Biochemist: What is the target, and where does the binder sit?

Structural biologist: It is an Asp23/Gls24 family envelope stress response protein from Nocardiopsis, possibly a single domain. The site is an exposed strand and a neighboring helix. The structures and binding effects we discuss are all computed, not measured.

Biochemist: The target sequence is: MNPSRGSSEADASRPDGGAGSADASTGAEEGHRRERTAREIADRVRGLSDVADLSAGAFRTITTFTPGDRIEGVAVREDDVAIGVVLRCGRPIPEVAAEIRALVAPMAPGRRVDVSVEDVVADVPDRA

Our 64-residue starting minibinder is: QRYRRFRFRLRIHVTDGRFDKKMKKELKENIKELSEIVKTEPELKEVVEELIKQFEEFIASLAA

Structure prediction before any mutation:
């Protein structure tokens, strides 16, 4: 009868069954999905043996911001995903970059995927 | 066998799987930068020449 508990404007005096449908999946739910996608991408890319680290780039623009945190090296945007990486020297670097793109594409369907190699690290024998 | 770890600033942008003029320009600039590094770090010559070779071969594979 009195809707004082559910009286926040968000509940609009209707039953709970439909409360969280279309509107609840707008900005906040989209932000959580992008955050989850960015974490999954970051974990998968870090797991590649050719990847030494993720990189937010020279201007720190390859980042997904979350409340109280940031995911560096992956930027999930409305129409694209950018991944910044530091690669280990070994296999041909352009091939590795293409493989990273191919790995990520199905994790963000409908988005362009841009891979930015920022640095390459190499282990060099001391006496050589 | 002891190793030293070197980090090279080598930028390559692969946009949506396409190999375009921007990426080709970046690979050529990386080759130039690598060549300068050998002048001051001769112990890196073998690694640098291998990186240059990979980039040159990749550029050649894009030729049309």
């Amino acid at each position: 009868m009195n809707p004082s508990r559910g009286s926040s404007e968000a509940d609009a005096s209707r039953p709970d069954g439909g409360a969280g449908s279309a509107d609840a999946s707008t900005g906040a739910e989209e932000g959580h999905r992008r955050e989850r996608t960015a974490r999954e991408i970051a974990d998968r890319v870090r797991g590649l043996s050719d990847v030494a680290d993720l990189s937010a780039g020279a201007f720190r623009t390859i980042t997904t911001f979350t409340p109280g945190d940031r995911i560096e090296g992956v930027a999930v945007r409305e129409d694209d995903v950018a991944i910044g990486v530091v690669l280990r020297c070994g296999r041909p670097i352009p091939e590795v970059a293409a493989e990273i793109r191919a790995l990520v594409a199905p994790m963000a369907p409908g988005r362009r995927v841009d891979v930015s190699v920022e640095d390459v690290v190499a282990d060099v024998p001391d006496r050589a | 066998q002891r190793y030293r770890r070197f980090r090279f600033r080598l930028r390559i942008h692969v946009t949506d799987g396409r190999f375009d003029k921007k990426m080709k320009k970046e690979l050529k600039e990386n080759i130039k930068e690598l060549s300068e590094i050998v002048k001051t770090e001769p112990e890196l010559k073998e690694v640098v020449e291998e990186l240059i070779k990979q980039f040159e071969e990749f550029i050649a594979s894009l030729a049309a």

How do they meet?

Structural biologist: The binder's N-terminal strands run along target residues 113 to 126, while its second helix touches target Pro92, Ile93 and Pro94. Every residue we mention numbered above 64 is the target's. Each round is compared with the template, the best design so far.

Biochemist: We begin with Val14Pro, in a binder loop. The valine makes a backbone hydrogen bond with target Val115.

Structural biologist: The variant underperforms in silico, so the starting design stays. Proline only grazes Val113, binder Ile12 loses its packing on Ile93 and Val117, and binder Asp16 loses its salt bridge to Arg101. Proline lacks an amide hydrogen and restricts the backbone, which may unsettle this loop.

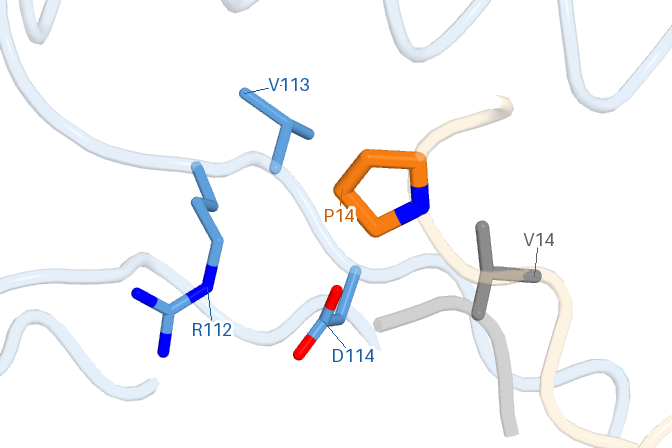
Val14Pro near target Arg112, Val113 and Asp114, with the old binder overlaid on the new pose, the old side chain gray, the new orange and target residues blue. Only one of the repeated predictions is pictured each time, with dashes for its possible hydrogen bonds; the description keeps to bonds found in a majority of the models.

Biochemist: What about Gln1Ser with Arg9Gly? Gln1 rests against target Pro125, and Arg9, in the second strand, forms a salt bridge with Asp119.

Structural biologist: The pair outperforms in silico and becomes the template. Ser1 finds no lasting contact, Gly9 hydrogen-bonds to Asp119 through its backbone, and binder Phe8 gains packing on Cys89 and Val120. Glycine's flexibility may help the strand settle, though neither change is tested alone.

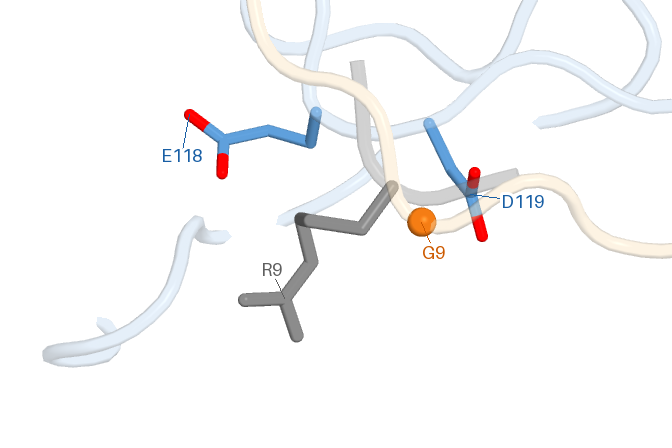
Arg9Gly beside target Glu118 and Asp119.

Biochemist: Next come Ile12Phe and Val14Pro together. Ile12 packs against target Val117 and pairs with its backbone; Val14 pairs with Val115.

Structural biologist: This combination outperforms in silico, and both changes are kept. The pose shifts. Phe12 contacts Ile93, Pro94, Ala97 and Val117, and its backbone bonds to Arg101 and Val115, while Pro14 makes only light contacts. The ring plausibly fills a hydrophobic patch between the target's helix and strand. Proline alone hurt earlier, so its effect may depend on context, or phenylalanine may outweigh it.

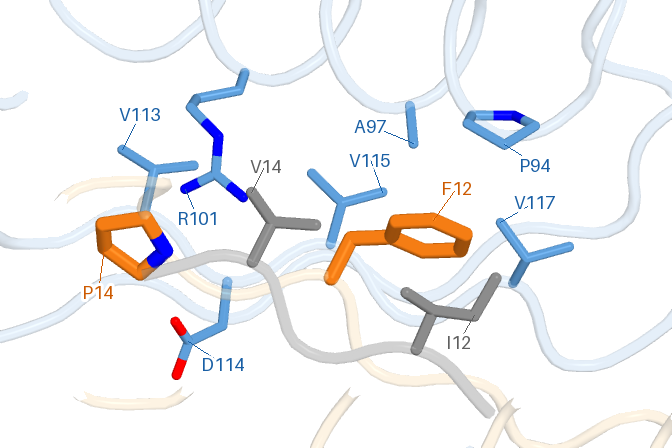
Ile12Phe and Val14Pro near target Pro94, Ala97, Arg101, Val115 and Val117, with the old binder overlaid on the new pose.

Biochemist: And Phe6Trp with Leu51Ala? Phe6, in the first strand, now pairs with the backbone of target Val120. Leu51, in the second helix, brushes Cys89 and Ile93.

Structural biologist: That underperforms in silico by a wide margin and is dropped. No reliable pose emerges, so there are no new contacts to interpret. Enlarging one hydrophobic residue while shrinking another might disturb the binder's own core.

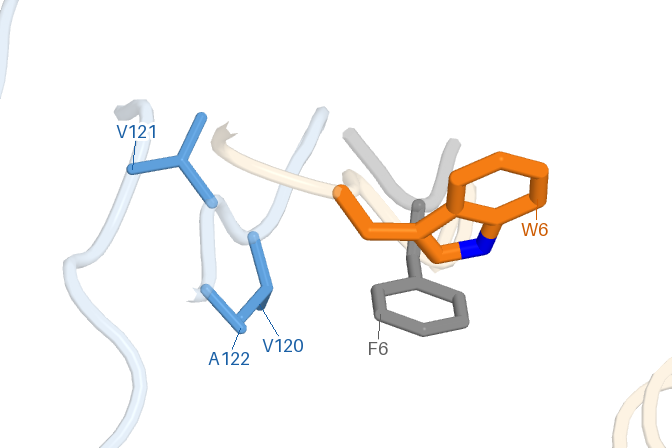
Phe6Trp near target Val120, Val121 and Ala122, with the variant overlaid on the earlier design's pose.

Biochemist: How do Tyr3Asp and Phe12Trp fare? Tyr3 lightly touches target Ala122 and Asp123, and Phe12 occupies that hydrophobic patch.

Structural biologist: They underperform in silico, leaving the template as it is. Asp3 contacts Val121 but sits near the like charge of Asp123. Trp12 packs on Pro94, Ala97 and Val115, losing Ile93, Val117 and the bond to Arg101. Repulsion, an ill-fitting larger ring, or both could be responsible.

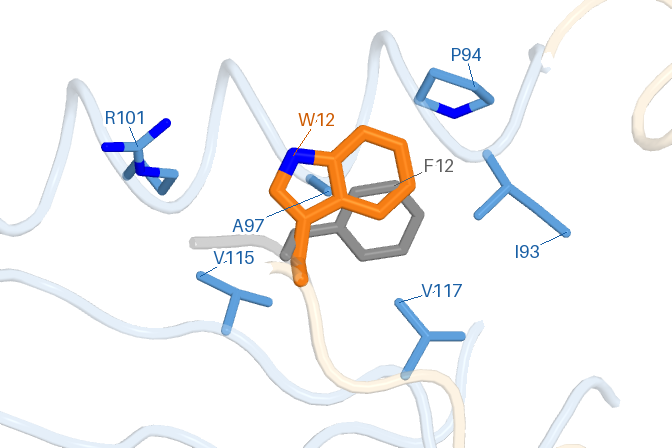
Phe12Trp among target Ile93, Pro94, Ala97, Arg101, Val115 and Val117.

Biochemist: Then Ser1Pro with Tyr3Lys. Ser1 now hydrogen-bonds to target Asp123 and Asp126, while Tyr3 has only those light contacts.

Structural biologist: In silico they perform about level with the template, which stays. Lys3 packs on Val121 and forms a salt bridge with Asp123, but Pro1 loses serine's hydrogen bonds. Gain and loss may cancel, or this end of the chain may matter little.

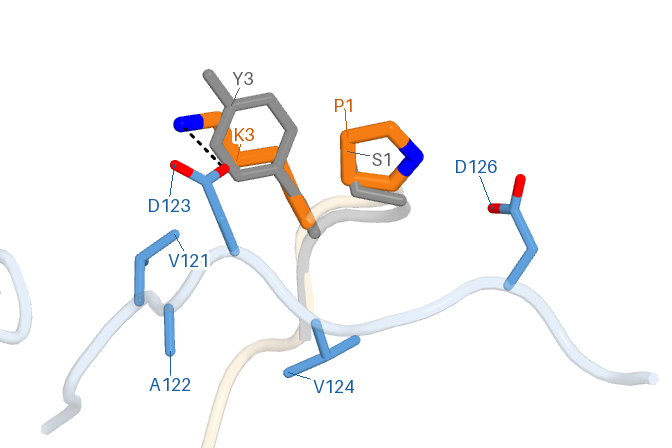
Tyr3Lys and Ser1Pro near target Val121, Asp123, Val124 and Asp126.

Biochemist: What does Phe8Leu do? Phe8, in the loop between the binder's strands, packs against target Val120 and pairs with the Glu118 backbone.

Structural biologist: Leucine outperforms phenylalanine in silico and joins the template. It keeps both contacts, while binder His13 gains packing on Asp114 and binder Phe19 on Arg112. A smaller, flexible hydrophobic side chain may let the chain seat better, though the local contacts don't explain the gain.

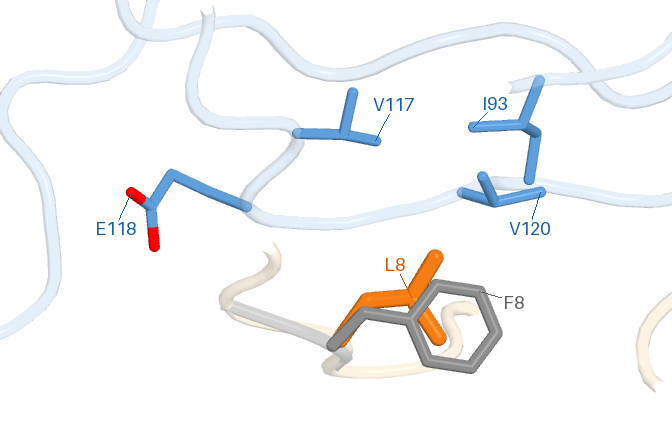
Phe8Leu near target Ile93, Val117, Glu118 and Val120.

Biochemist: Now Leu8Pro with Phe58Met. Leu8 holds those Glu118 and Val120 contacts, and Phe58, in the second helix, lies against target Pro94.

Structural biologist: The result heavily underperforms in silico and is discarded. Met58 still touches Pro94. Pro8 packs on Asp119 and Val120 but loses the backbone bond to Glu118, and binder Phe12 and His13 each lose a hydrogen bond. Proline probably disrupts strand pairing, although methionine may share the blame.

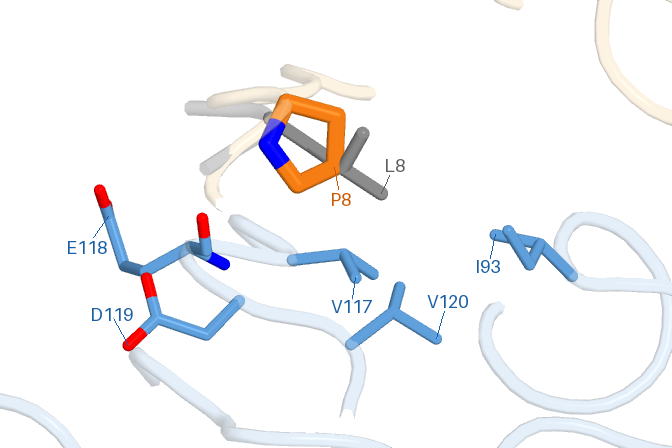
Leu8Pro near target Val117, Glu118, Asp119 and Val120.

Biochemist: Take Phe6Tyr and Gln54Gly. Phe6 pairs with target Val120; Gln54, in the second helix, packs on Pro92 and hydrogen-bonds to the Ile93 backbone.

Structural biologist: Together they underperform badly in silico, so neither is kept. Tyr6 retains the pairing, but Gly54 loses the hydrogen bond and scarcely reaches Pro92. Glycine also tends to destabilize helices, and tyrosine's hydroxyl may be poorly accommodated. We can't separate these effects.

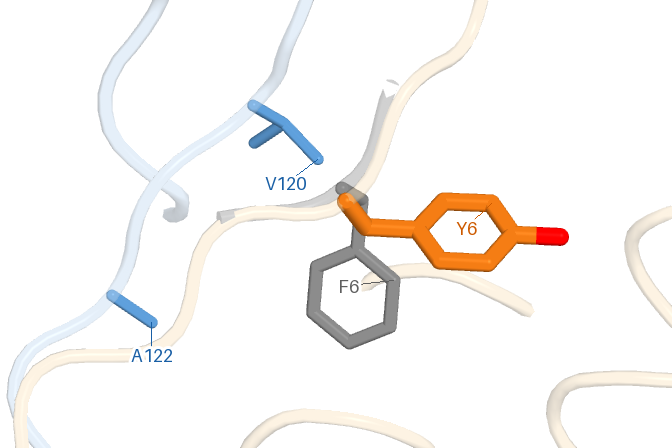
Phe6Tyr beside target Val120 and Ala122.

Biochemist: What about Ser1Asn with Phe12Asp? Ser1 bonds to target Asp123 and Asp126, and Phe12 covers Ile93, Pro94, Ala97 and Val117.

Structural biologist: This pair greatly underperforms in silico and is set aside. Asn1 keeps the Asp126 bond and packs on Asp123 and Val124. Asp12 gains a salt bridge to Arg101 and contacts Val115, but gives up all that ring packing. A charge pair is probably poor compensation for uncovering the hydrophobic patch.

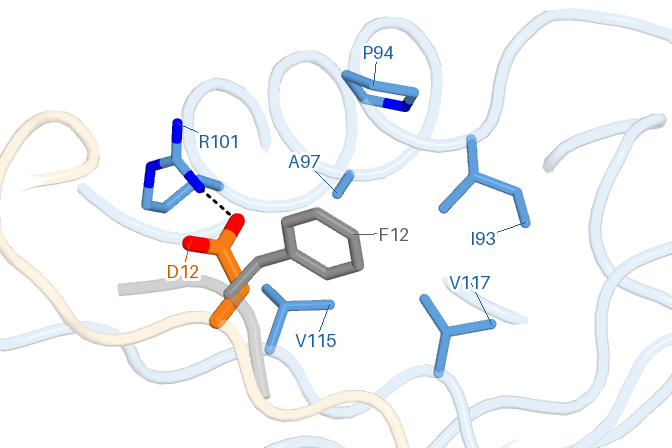
Phe12Asp among target Ile93, Pro94, Ala97, Arg101, Val115 and Val117.

Biochemist: And Arg5Ala? Arg5, in the first strand, lies against target Asp119 and Val121 and forms a salt bridge with Asp119.

Structural biologist: It neither outperforms nor underperforms in silico, and the template keeps arginine. Ala5 merely skims Val120 and Val121. The salt bridge seems dispensable, perhaps because binder Arg7 also pairs with Asp119.

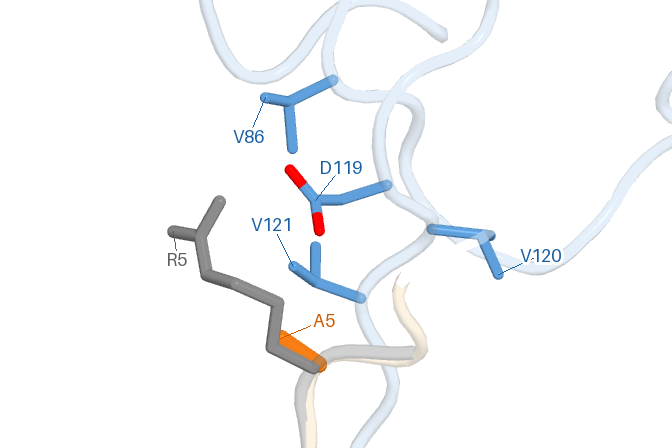
Arg5Ala near target Val86, Asp119, Val120 and Val121.

Biochemist: Next is Phe6Lys alone. The phenylalanine's one target contact is its backbone pairing with Val120.

Structural biologist: Lysine severely underperforms in silico and is rejected. The pose shifts, with Lys6 pairing with Ala122 and binder Ser1 losing both hydrogen bonds. With a single change, we can say position 6 matters. The ring may support the binder's fold and hold this strand in register.

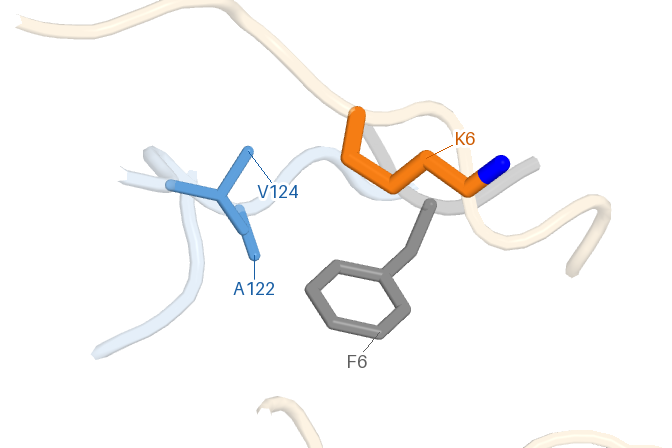
Phe6Lys near target Ala122 and Val124, with the old binder overlaid on the new pose.

Biochemist: How about Phe6Thr with Phe58Tyr? The old residues pair with target Val120 and pack on Pro94, respectively.

Structural biologist: In silico this underperforms sharply, and the template stands. Tyr58 keeps the Pro94 contact, while Thr6 pairs with Ala122 in a shifted pose, as lysine did. Threonine generally suits strands, so the likelier problem is losing the phenyl ring, though Tyr58 may contribute.

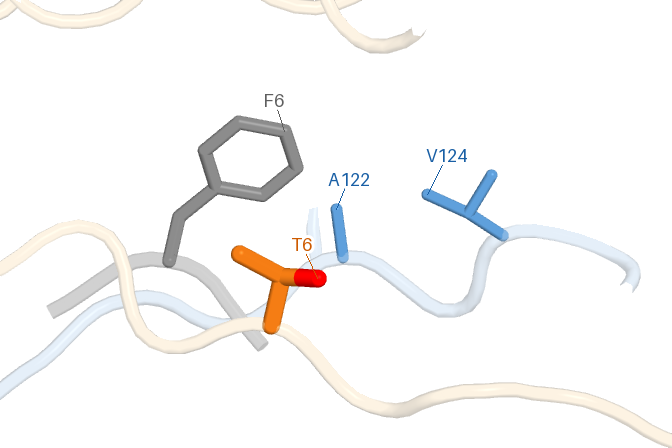
Phe6Thr near target Ala122 and Val124, with the old binder overlaid on the new pose.

Biochemist: What of Arg5Met, replacing the arginine that contacts target Val121 and bridges to Asp119?

Structural biologist: It comes out roughly even in silico and isn't adopted. Met5 packs on both residues without the salt bridge. Together with alanine, this suggests that neither charge nor length counts for much here.

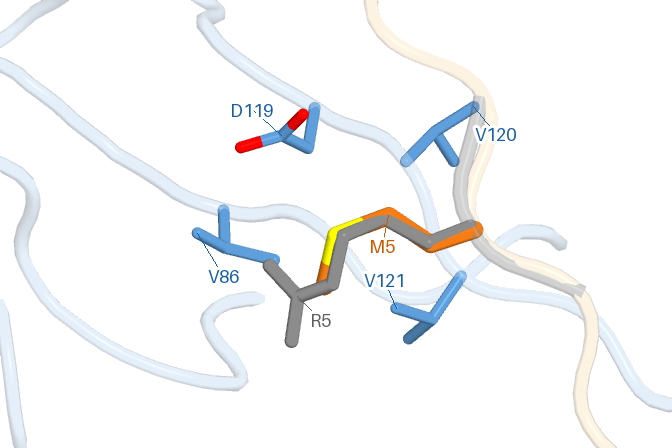
Arg5Met near target Val86, Asp119, Val120 and Val121.

Biochemist: Consider Arg2Lys with Pro14Tyr. Arg2 hydrogen-bonds to target Asp123, Val124 and Pro125, close to the like charge of Arg127. Pro14 rests on Arg112.

Structural biologist: The template holds, as the variant underperforms in silico. Tyr14 packs on Ala97, Ala98 and Arg101 and pairs with Val115. However, the pose shifts, Lys2 bonds only to the Asp126 backbone, and binder Ser1 and Arg4 lose their earlier hydrogen bonds. The altered register may cost more than tyrosine's packing adds, and either change could cause it.

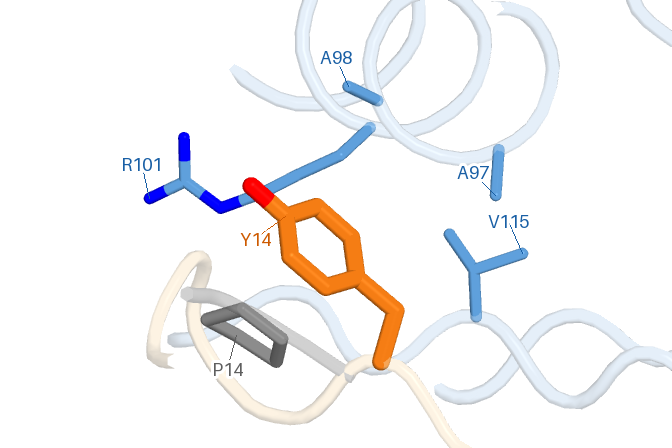
Pro14Tyr near target Ala97, Ala98, Arg101 and Val115, with the old binder overlaid on the new pose.

Biochemist: And Phe12Lys with Phe55Leu? Phe12 sits in the hydrophobic patch, and Phe55, in the second helix, also packs against target Ile93.

Structural biologist: They underperform drastically in silico and are not kept. Lys12 contacts Asp114, Val115 and Ser116 instead of the patch, and Leu55 hardly reaches Ile93. Both changes strip packing from Ile93, which probably explains much of the loss.

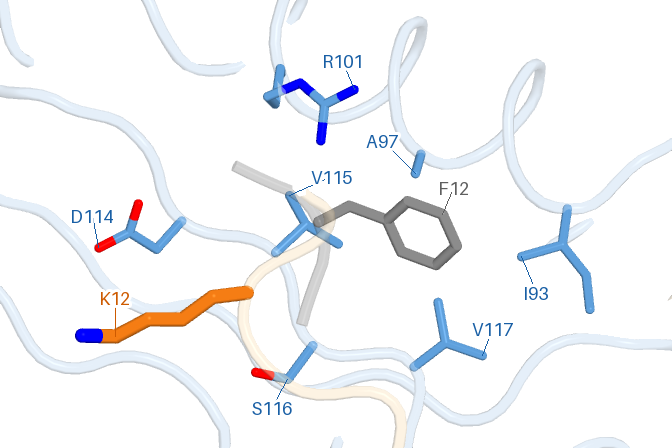
Phe12Lys near target Ile93, Asp114, Val115, Ser116 and Val117.

Biochemist: Which design is best overall?

Structural biologist: The one carrying Gln1Ser, Phe8Leu, Arg9Gly, Ile12Phe and Val14Pro. It far outperforms the starting design in silico, with a confidently predicted interface. Its sequence is: SRYRRFRLGLRFHPTDGRFDKKMKKELKENIKELSEIVKTEPELKEVVEELIKQFEEFIASLAA

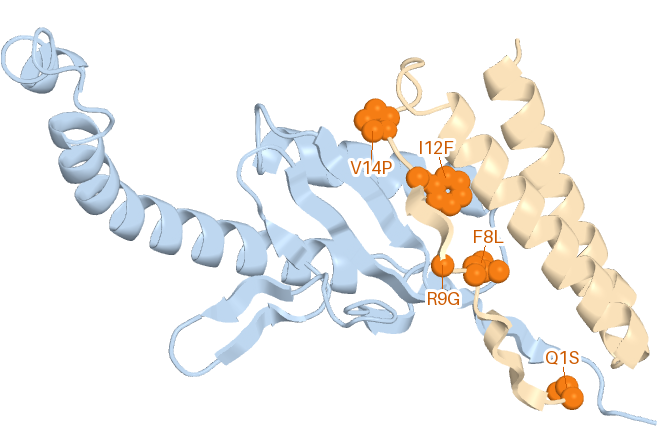
The final complex, with the target pale blue, the binder pale orange and side chains that differ from the start as orange spheres.

Biochemist: So what does this target want from a binder?

Structural biologist: The predictions favor backbone pairing along target Val115 to Val124, through binder positions 2, 4, 6, 8, 9, 10 and 12, combined with hydrophobic cover around Ile93. They favor phenylalanine at 12 for the Ile93, Pro94, Ala97 and Val117 patch, leucine at 8 against Val120, and phenylalanine at 6, probably as structural support. Gly9 and Pro14 belong to the best design, but their individual benefit is unproven. Binder Gln54, Phe55 and Phe58 cover target Pro92 to Pro94 and look worth keeping, though they were only changed in pairs.

Position 5 tolerates alanine or methionine, and new salt bridges bring no evident predicted gain. The predictions argue against replacing Phe6 and, less directly, against a charge or tryptophan at 12, proline at 8, glycine at 54 and an acidic residue facing target Asp123.